# Fitting a minibinder to an AraC family regulator

The starting design is a 70-residue minibinder that lays two helices across a largely hydrophobic, helical surface of its target, an AraC family transcriptional regulator from Cohnella rhizosphaerae. All structures and binding effects here are computed, and none has been measured.

Target sequence: MLSYVHEHYRNEISLYDLADYLNLSRNYVSTLFKNAVGRNFKDYVGEYRFRQACALIQDNPDLKLKEVADQVGCNTEILTRLFTRHAGMLPSDYQQMCKKKEKADD

Starting binder: NSSMEKAIIELIEFLVSQLPEMSSEERRPLKKFLRILIKRLIKVVKENGGPESDIETLESLLEEVNRDDN

The binder's first helix runs from the target's Y21 and I13 past F41 to Y44 and Y48. Its second covers the target's L22, L32, F33 and V37. Each variant is made from, and compared with, the current lead, the best design so far.

## 1. What do E10→D and L11→V do together?

In the first helix, E10 grazes the target's V5 and Y9, while L11 rests on its F41. Predicted binding hardly moves, and neither mutation is kept. D10 meets the target's H8 and V11 still reaches F41, so shorter side chains seem tolerable in this design.

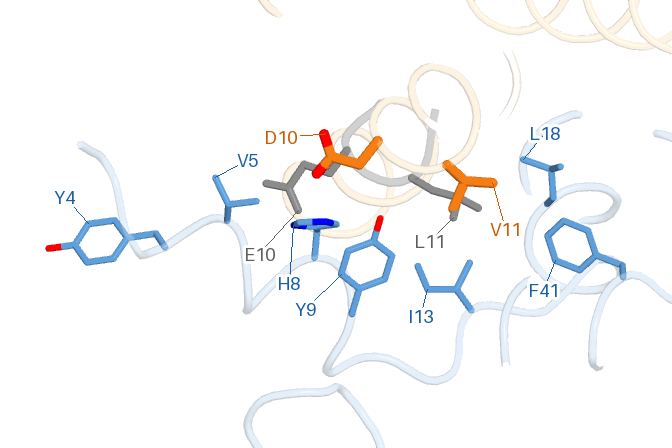
E10→D and L11→V near the target's H8, Y9 and F41, with old side chains gray, new ones orange and target residues blue. Each close-up shows one of several predicted models, with close polar atoms joined by dashes; some don't hold up in repeat predictions, and the text doesn't count them.

## 2. How does E13→M fare?

E13, also in the first helix, has no lasting contact with the target. Predicted binding is about the same, so the lead stands. Methionine finds no partner either, suggesting that this position lies outside the interface.

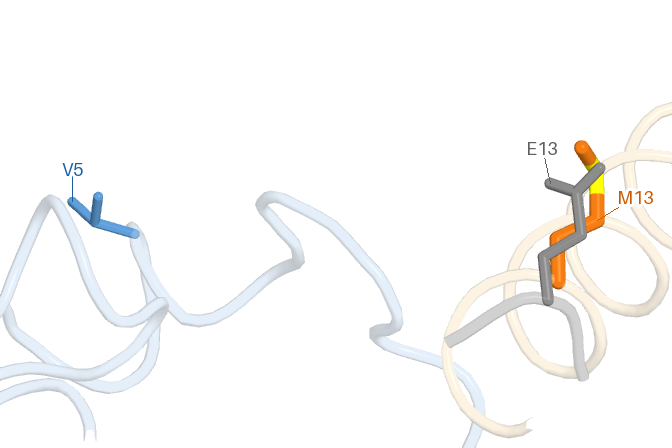
E13→M with the target's V5.

## 3. What follows from R40→V with L41→M?

In the second helix, R40 hydrogen-bonds to the backbone of the target's L22 and lies against L22 and L24. Its neighbour L41 touches the target's Y21 and L22. The pair weakens predicted binding and is dropped. The variant has no reliable modelled placement, and neither mutation can be singled out.

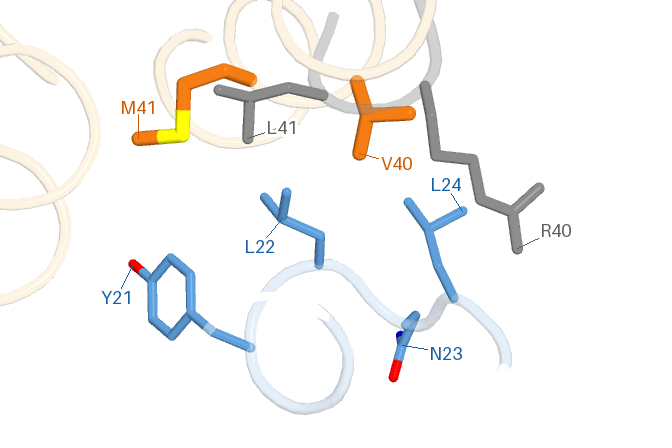
R40→V and L41→M beside the target's Y21, L22 and L24.

## 4. What happens with M22→F?

M22, in the loop between the binder's interface helices, just brushes the target's Y44. Predicted binding becomes far stronger, making this variant the current lead. F22 nestles against the target's V37 and Y44. The binder's L11 also gains the target's Y4 and L18, and the binder's I12 reaches L18 too. The rigid, nonpolar ring probably anchors the loop and helps seat the first helix.

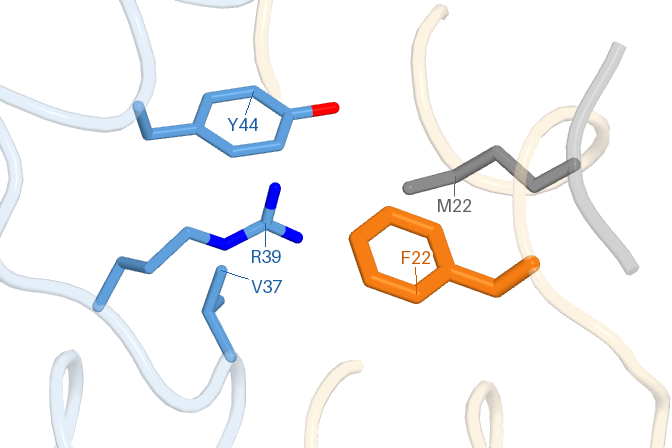
M22→F with the target's V37, R39 and Y44.

## 5. Does P29→M make a difference?

P29, early in the second helix, sits against the target's A36. The mutation leaves predicted binding essentially unchanged and is not retained. Methionine touches the same alanine, its extra length apparently finding nothing more to hold.

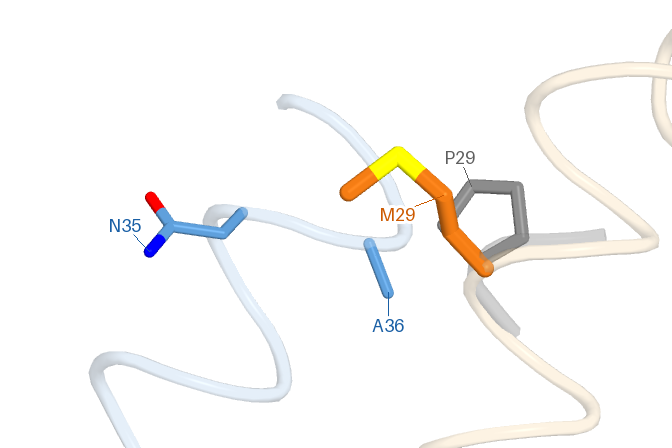
P29→M near the target's N35 and A36.

## 6. What does F22→Y do in the loop?

F22 lies against the target's V37 and Y44, and tyrosine adds a hydroxyl to its ring. Predicted binding is far weaker, so phenylalanine stays. Y22 only skims those residues, and the contacts that the binder's L11 and I12 had gained disappear. The polar hydroxyl may be hard to accommodate in this snug, greasy spot.

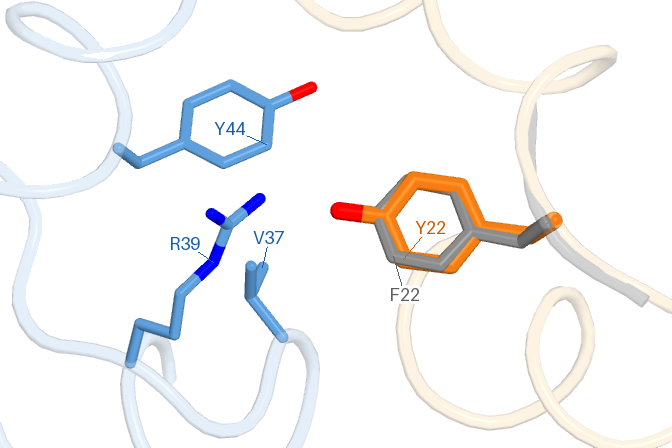
F22→Y with the target's V37, R39 and Y44.

## 7. How does R40→N compare?

R40 touches the target's L22 and L24 and hydrogen-bonds to the L22 backbone. There is little change in predicted binding, and the lead keeps arginine. N40 retains only the packing against L22, a residue that the binder's L37 no longer reaches. The hydrogen bond therefore seems dispensable.

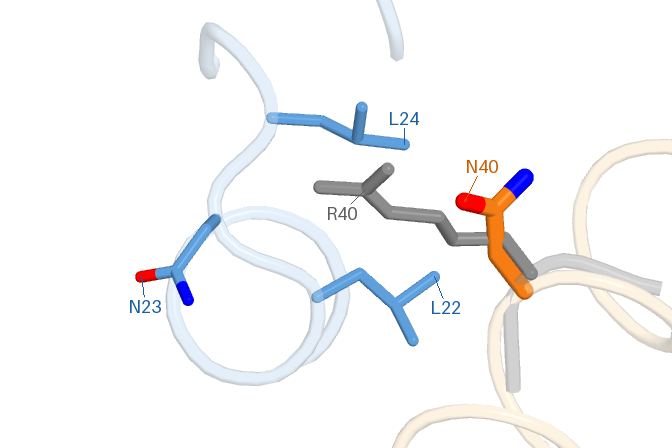
R40→N beside the target's L22, N23 and L24.

## 8. What comes of Q18→H with L37→K?

Q18, in the first helix, hydrogen-bonds to the target's Y44 and lies against Y44 and Y48. L37, in the second, meets the target's L18 and L22. Together the mutations make predicted binding far weaker and are discarded. No dependable bound arrangement emerges. Burying lysine's charge among leucines is a plausible cost, though histidine may contribute.

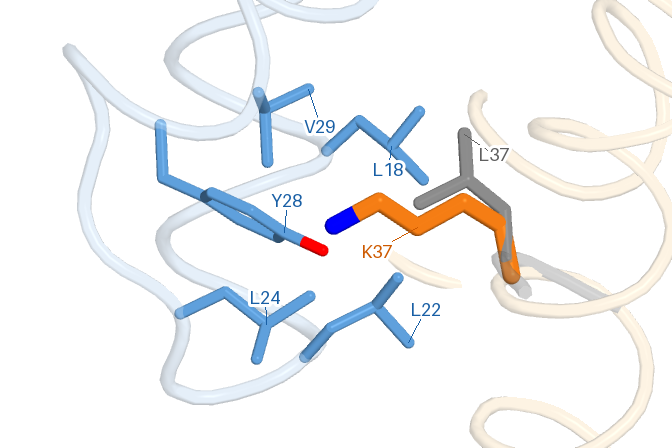
L37→K, with the variant laid onto the earlier design's pose, near the target's L18, L22 and V29.

## 9. What is the effect of L11→Y?

L11 now touches the target's Y4, L18 and F41. With tyrosine, predicted binding is much weaker, and leucine stays. The binder's position becomes uncertain, perhaps because the bulky, polar-tipped ring cannot fit this hydrophobic site.

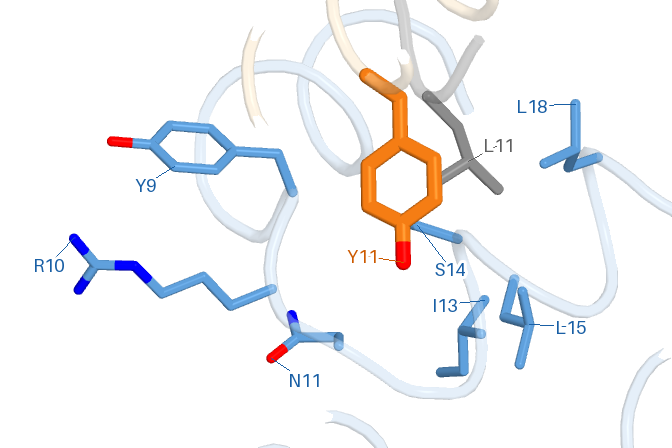
L11→Y among the target's Y9, I13, L15 and L18.

## 10. Does M4→L matter?

M4, near the start of the first helix, contacts the target's I13 and Y21. Predicted binding holds roughly level, and the lead is unchanged. Leucine keeps Y21 but loses I13, a contact that seems to count for little.

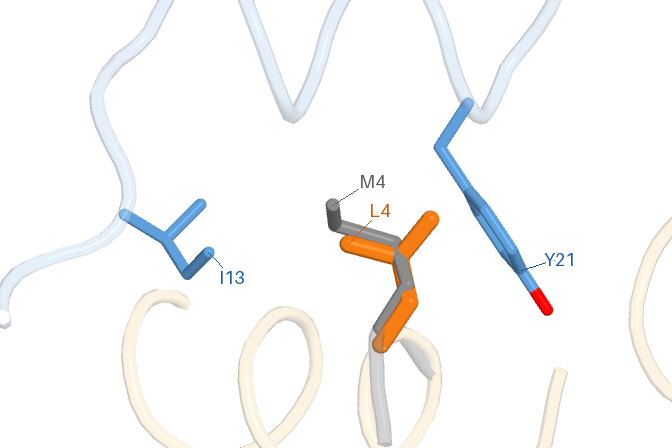
M4→L with the target's I13 and Y21.

## 11. Where does F14→H take the design?

From the first helix, F14 touches the target's L2, Y4, V5, Y44 and Y48. Predicted binding is weaker, so the mutation is set aside. H14 keeps only Y44 and Y48, adding a hydrogen bond to Y44. The binder's L15 gains that tyrosine, but its L11 and I12 lose contacts. The new bond apparently cannot replace the broad nonpolar coverage.

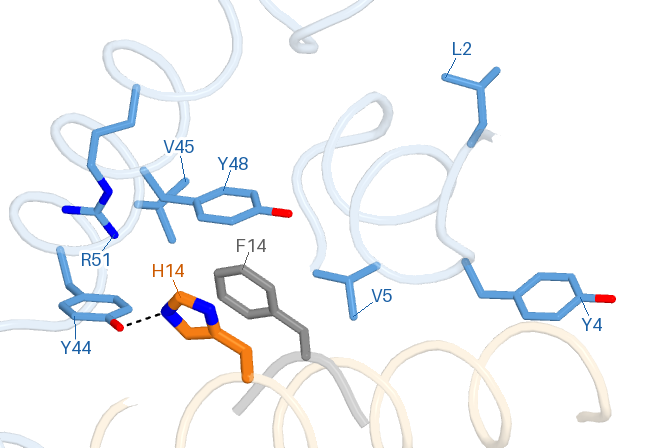
F14→H among the target's L2, Y4, V5, Y44 and Y48.

## 12. What does I8→A change?

I8, in the first helix, presses against the target's L18 and Y21. The variant has stronger predicted binding and becomes the current lead. A8 keeps only Y21, and the binder's I12 and L37 each give up a contact, but its L11 gains the target's I13. A smaller side chain may let the helix settle more comfortably, though the contacts alone do not explain the gain.

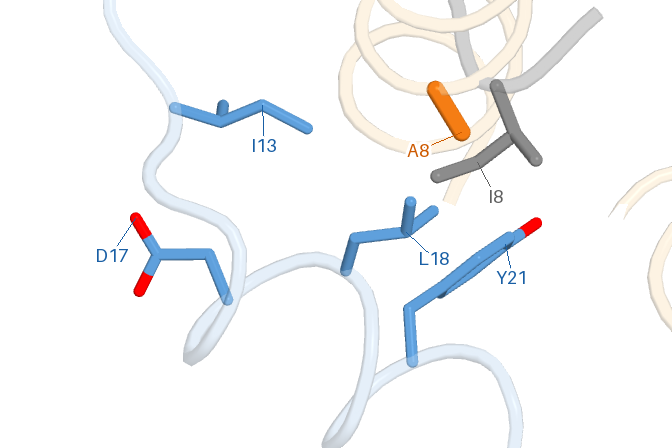
I8→A with the target's I13, L18 and Y21.

## 13. How do F22→L and P29→L combine?

F22 holds the loop against the target's V37 and Y44, and P29 meets its A36. Predicted binding turns out far weaker, and both mutations are left behind. Leucine at 29 still touches A36, but leucine at 22 has no stable partner, and the binder's L15 loses the target's F33. Since methionine was tolerated at 29, losing the ring is the likelier cause.

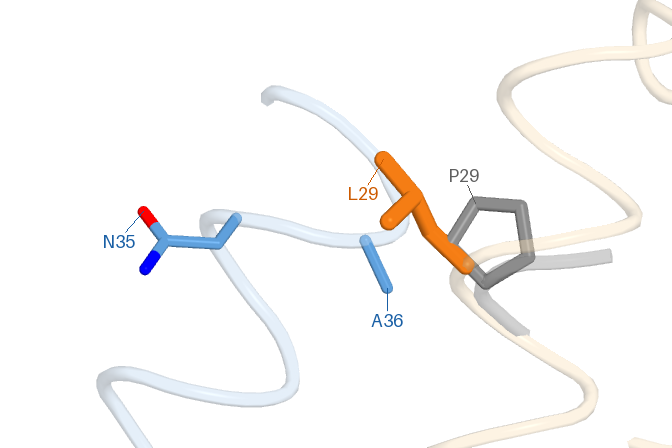
P29→L near the target's N35 and A36.

## 14. What does L11→V do on its own?

In the current lead, L11 contacts the target's I13, L15, L18 and F41. This time predicted binding is weaker, so leucine remains. Valine reaches only F41. The binder's L15 picks up F41 too, but its A7 and A8 lose their partners. Unlike in the first variant, which also carried E10→D, leucine now has wider contacts that valine is probably too short to keep.

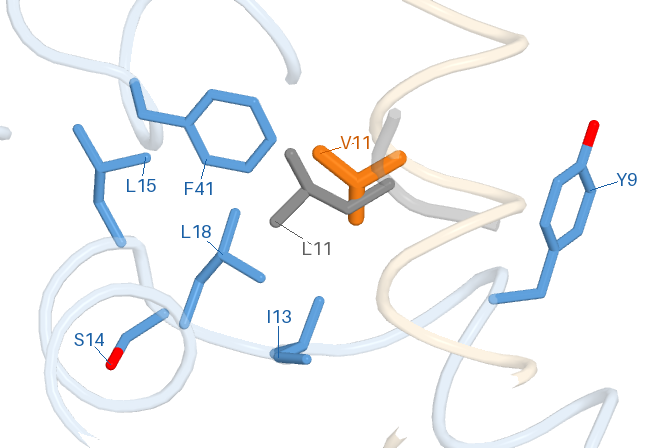
L11→V with the target's I13, L15, L18 and F41.

## 15. And what about L11→F?

The same leucine, set among the target's I13, L15, L18 and F41, gives way to a ring. Far weaker predicted binding leaves the lead in place. F11 keeps all but I13, which the binder's M4 also loses. As with tyrosine, the ring may be too bulky for the helix to sit properly.

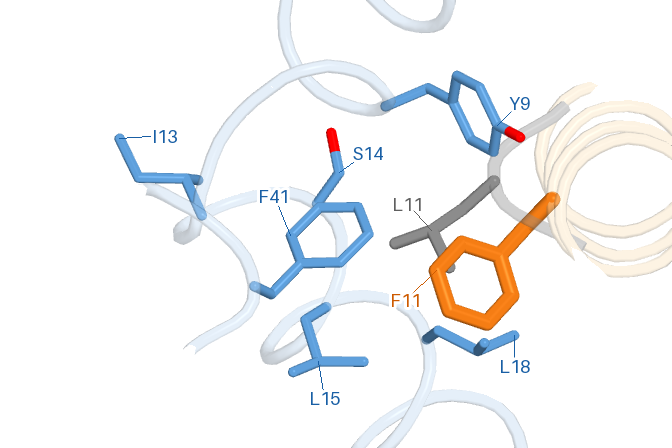
L11→F with the target's I13, L15, L18 and F41.

## 16. What results from L15→N?

The binder's L15, in the first helix, leans on the target's F33. Predicted binding is far weaker, and the mutation goes no further. The complex cannot be modelled with confidence, possibly because a polar amide is a poor partner for this aromatic surface.

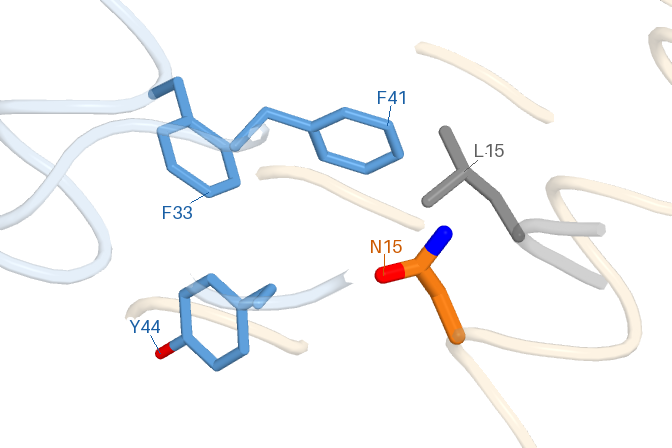
L15→N near the target's F33, F41 and Y44.

## 17. How does Q18→W fare with L30→V?

Q18 hydrogen-bonds to the target's Y44 and touches Y48, while L30, in the second helix, grazes its A36 and V37. This variant's predicted binding is much weaker, and it is dropped. W18 touches both tyrosines without the hydrogen bond, and V30 meets V37. Contacts shift along the second helix, and the binder's L15 loses the target's F33. Tryptophan's bulk may displace the binder, but the two effects cannot be separated.

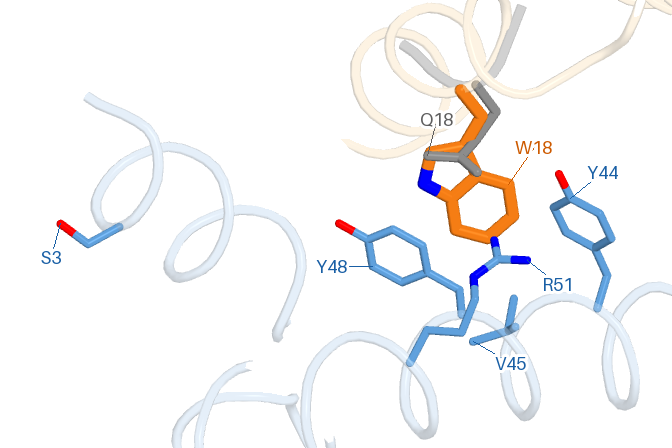
Q18→W with the target's Y44, Y48 and R51.

## 18. What do N1→S and Q18→E bring?

N1, at the binder's tip, brushes the target's Y21, while Q18 lies against the target's Y44 and Y48, hydrogen-bonding to Y44. Predicted binding is stronger, and both mutations enter the current lead. S1 makes no lasting contact. E18 preserves glutamine's interactions and adds a salt bridge to the target's R51. That charge pairing is the likely source of the gain, although neither mutation is tested alone.

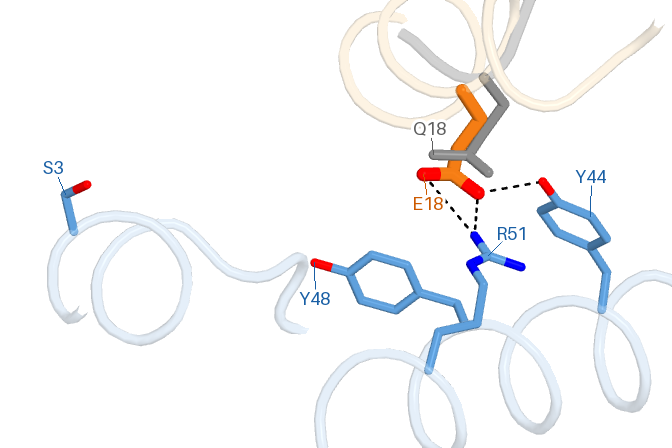
Q18→E with the target's Y44, Y48 and R51.

## 19. What happens with M4→Y and V44→I?

M4 touches the target's I13, D17 and Y21, and V44, in the second helix, meets its Y21 and L22. The pair gives weaker predicted binding and is not kept. Tyrosine retains only Y21, isoleucine keeps valine's partners, and the binder's L37 regains the target's L22. Leucine at 4 lost I13 at little cost, so crowding around Y21 by either larger residue may matter more than lost contacts.

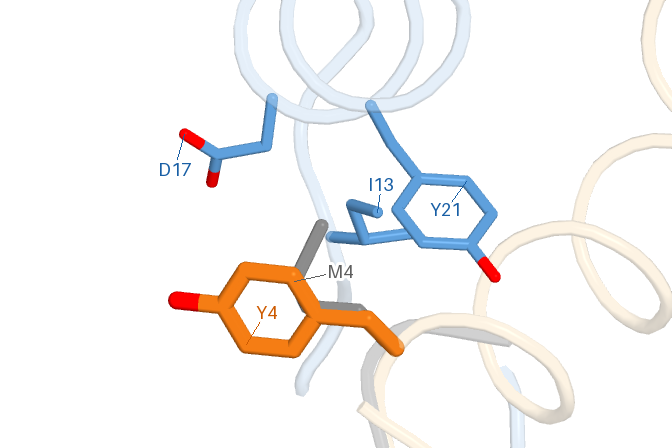
M4→Y with the target's I13, D17 and Y21.

## What does this target want from a binder?

The best design is variant 18, carrying N1→S, I8→A, Q18→E and M22→F. Its predicted binding is far stronger than the starting design's, and its interface is modelled with confidence.

Final binder: SSSMEKAAIELIEFLVSELPEFSSEERRPLKKFLRILIKRLIKVVKENGGPESDIETLESLLEEVNRDDN

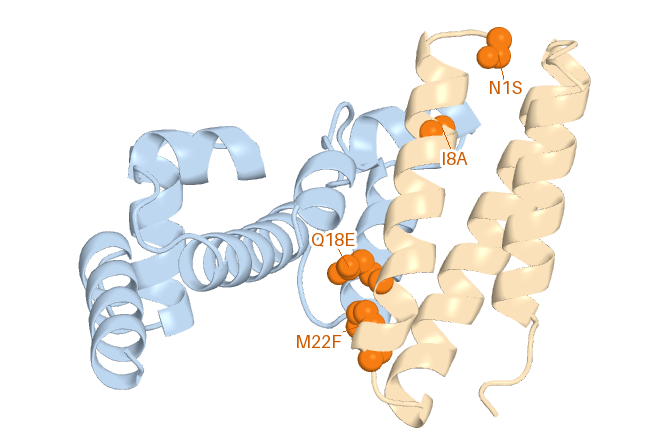
The final complex, with the target pale blue, the binder pale orange and side chains that differ from the start as orange spheres.

The predictions favor hydrophobic side chains of well-matched size. Binder position 22 prefers phenylalanine against the target's V37 and Y44. Position 11 prefers leucine beside the target's I13, L18 and F41, position 14 phenylalanine against its Y44 and Y48, and position 15 leucine against its F33. Small alanine suits position 8. Glutamate at 18 appears to suit the target's Y44 and R51, though it arrives with a second mutation.

The second helix completes the interface with nonpolar F33, L41 and V44, whose individual needs remain unresolved. Binder positions 4, 13, 29 and 40 each tolerate the single substitution tried. The predictions argue against rings or valine at 11 in the improved designs, histidine at 14, asparagine at 15 and tyrosine at 22. On the less certain evidence of paired mutations, they also discourage leucine at 22, a large ring at 18 and a charge at 37.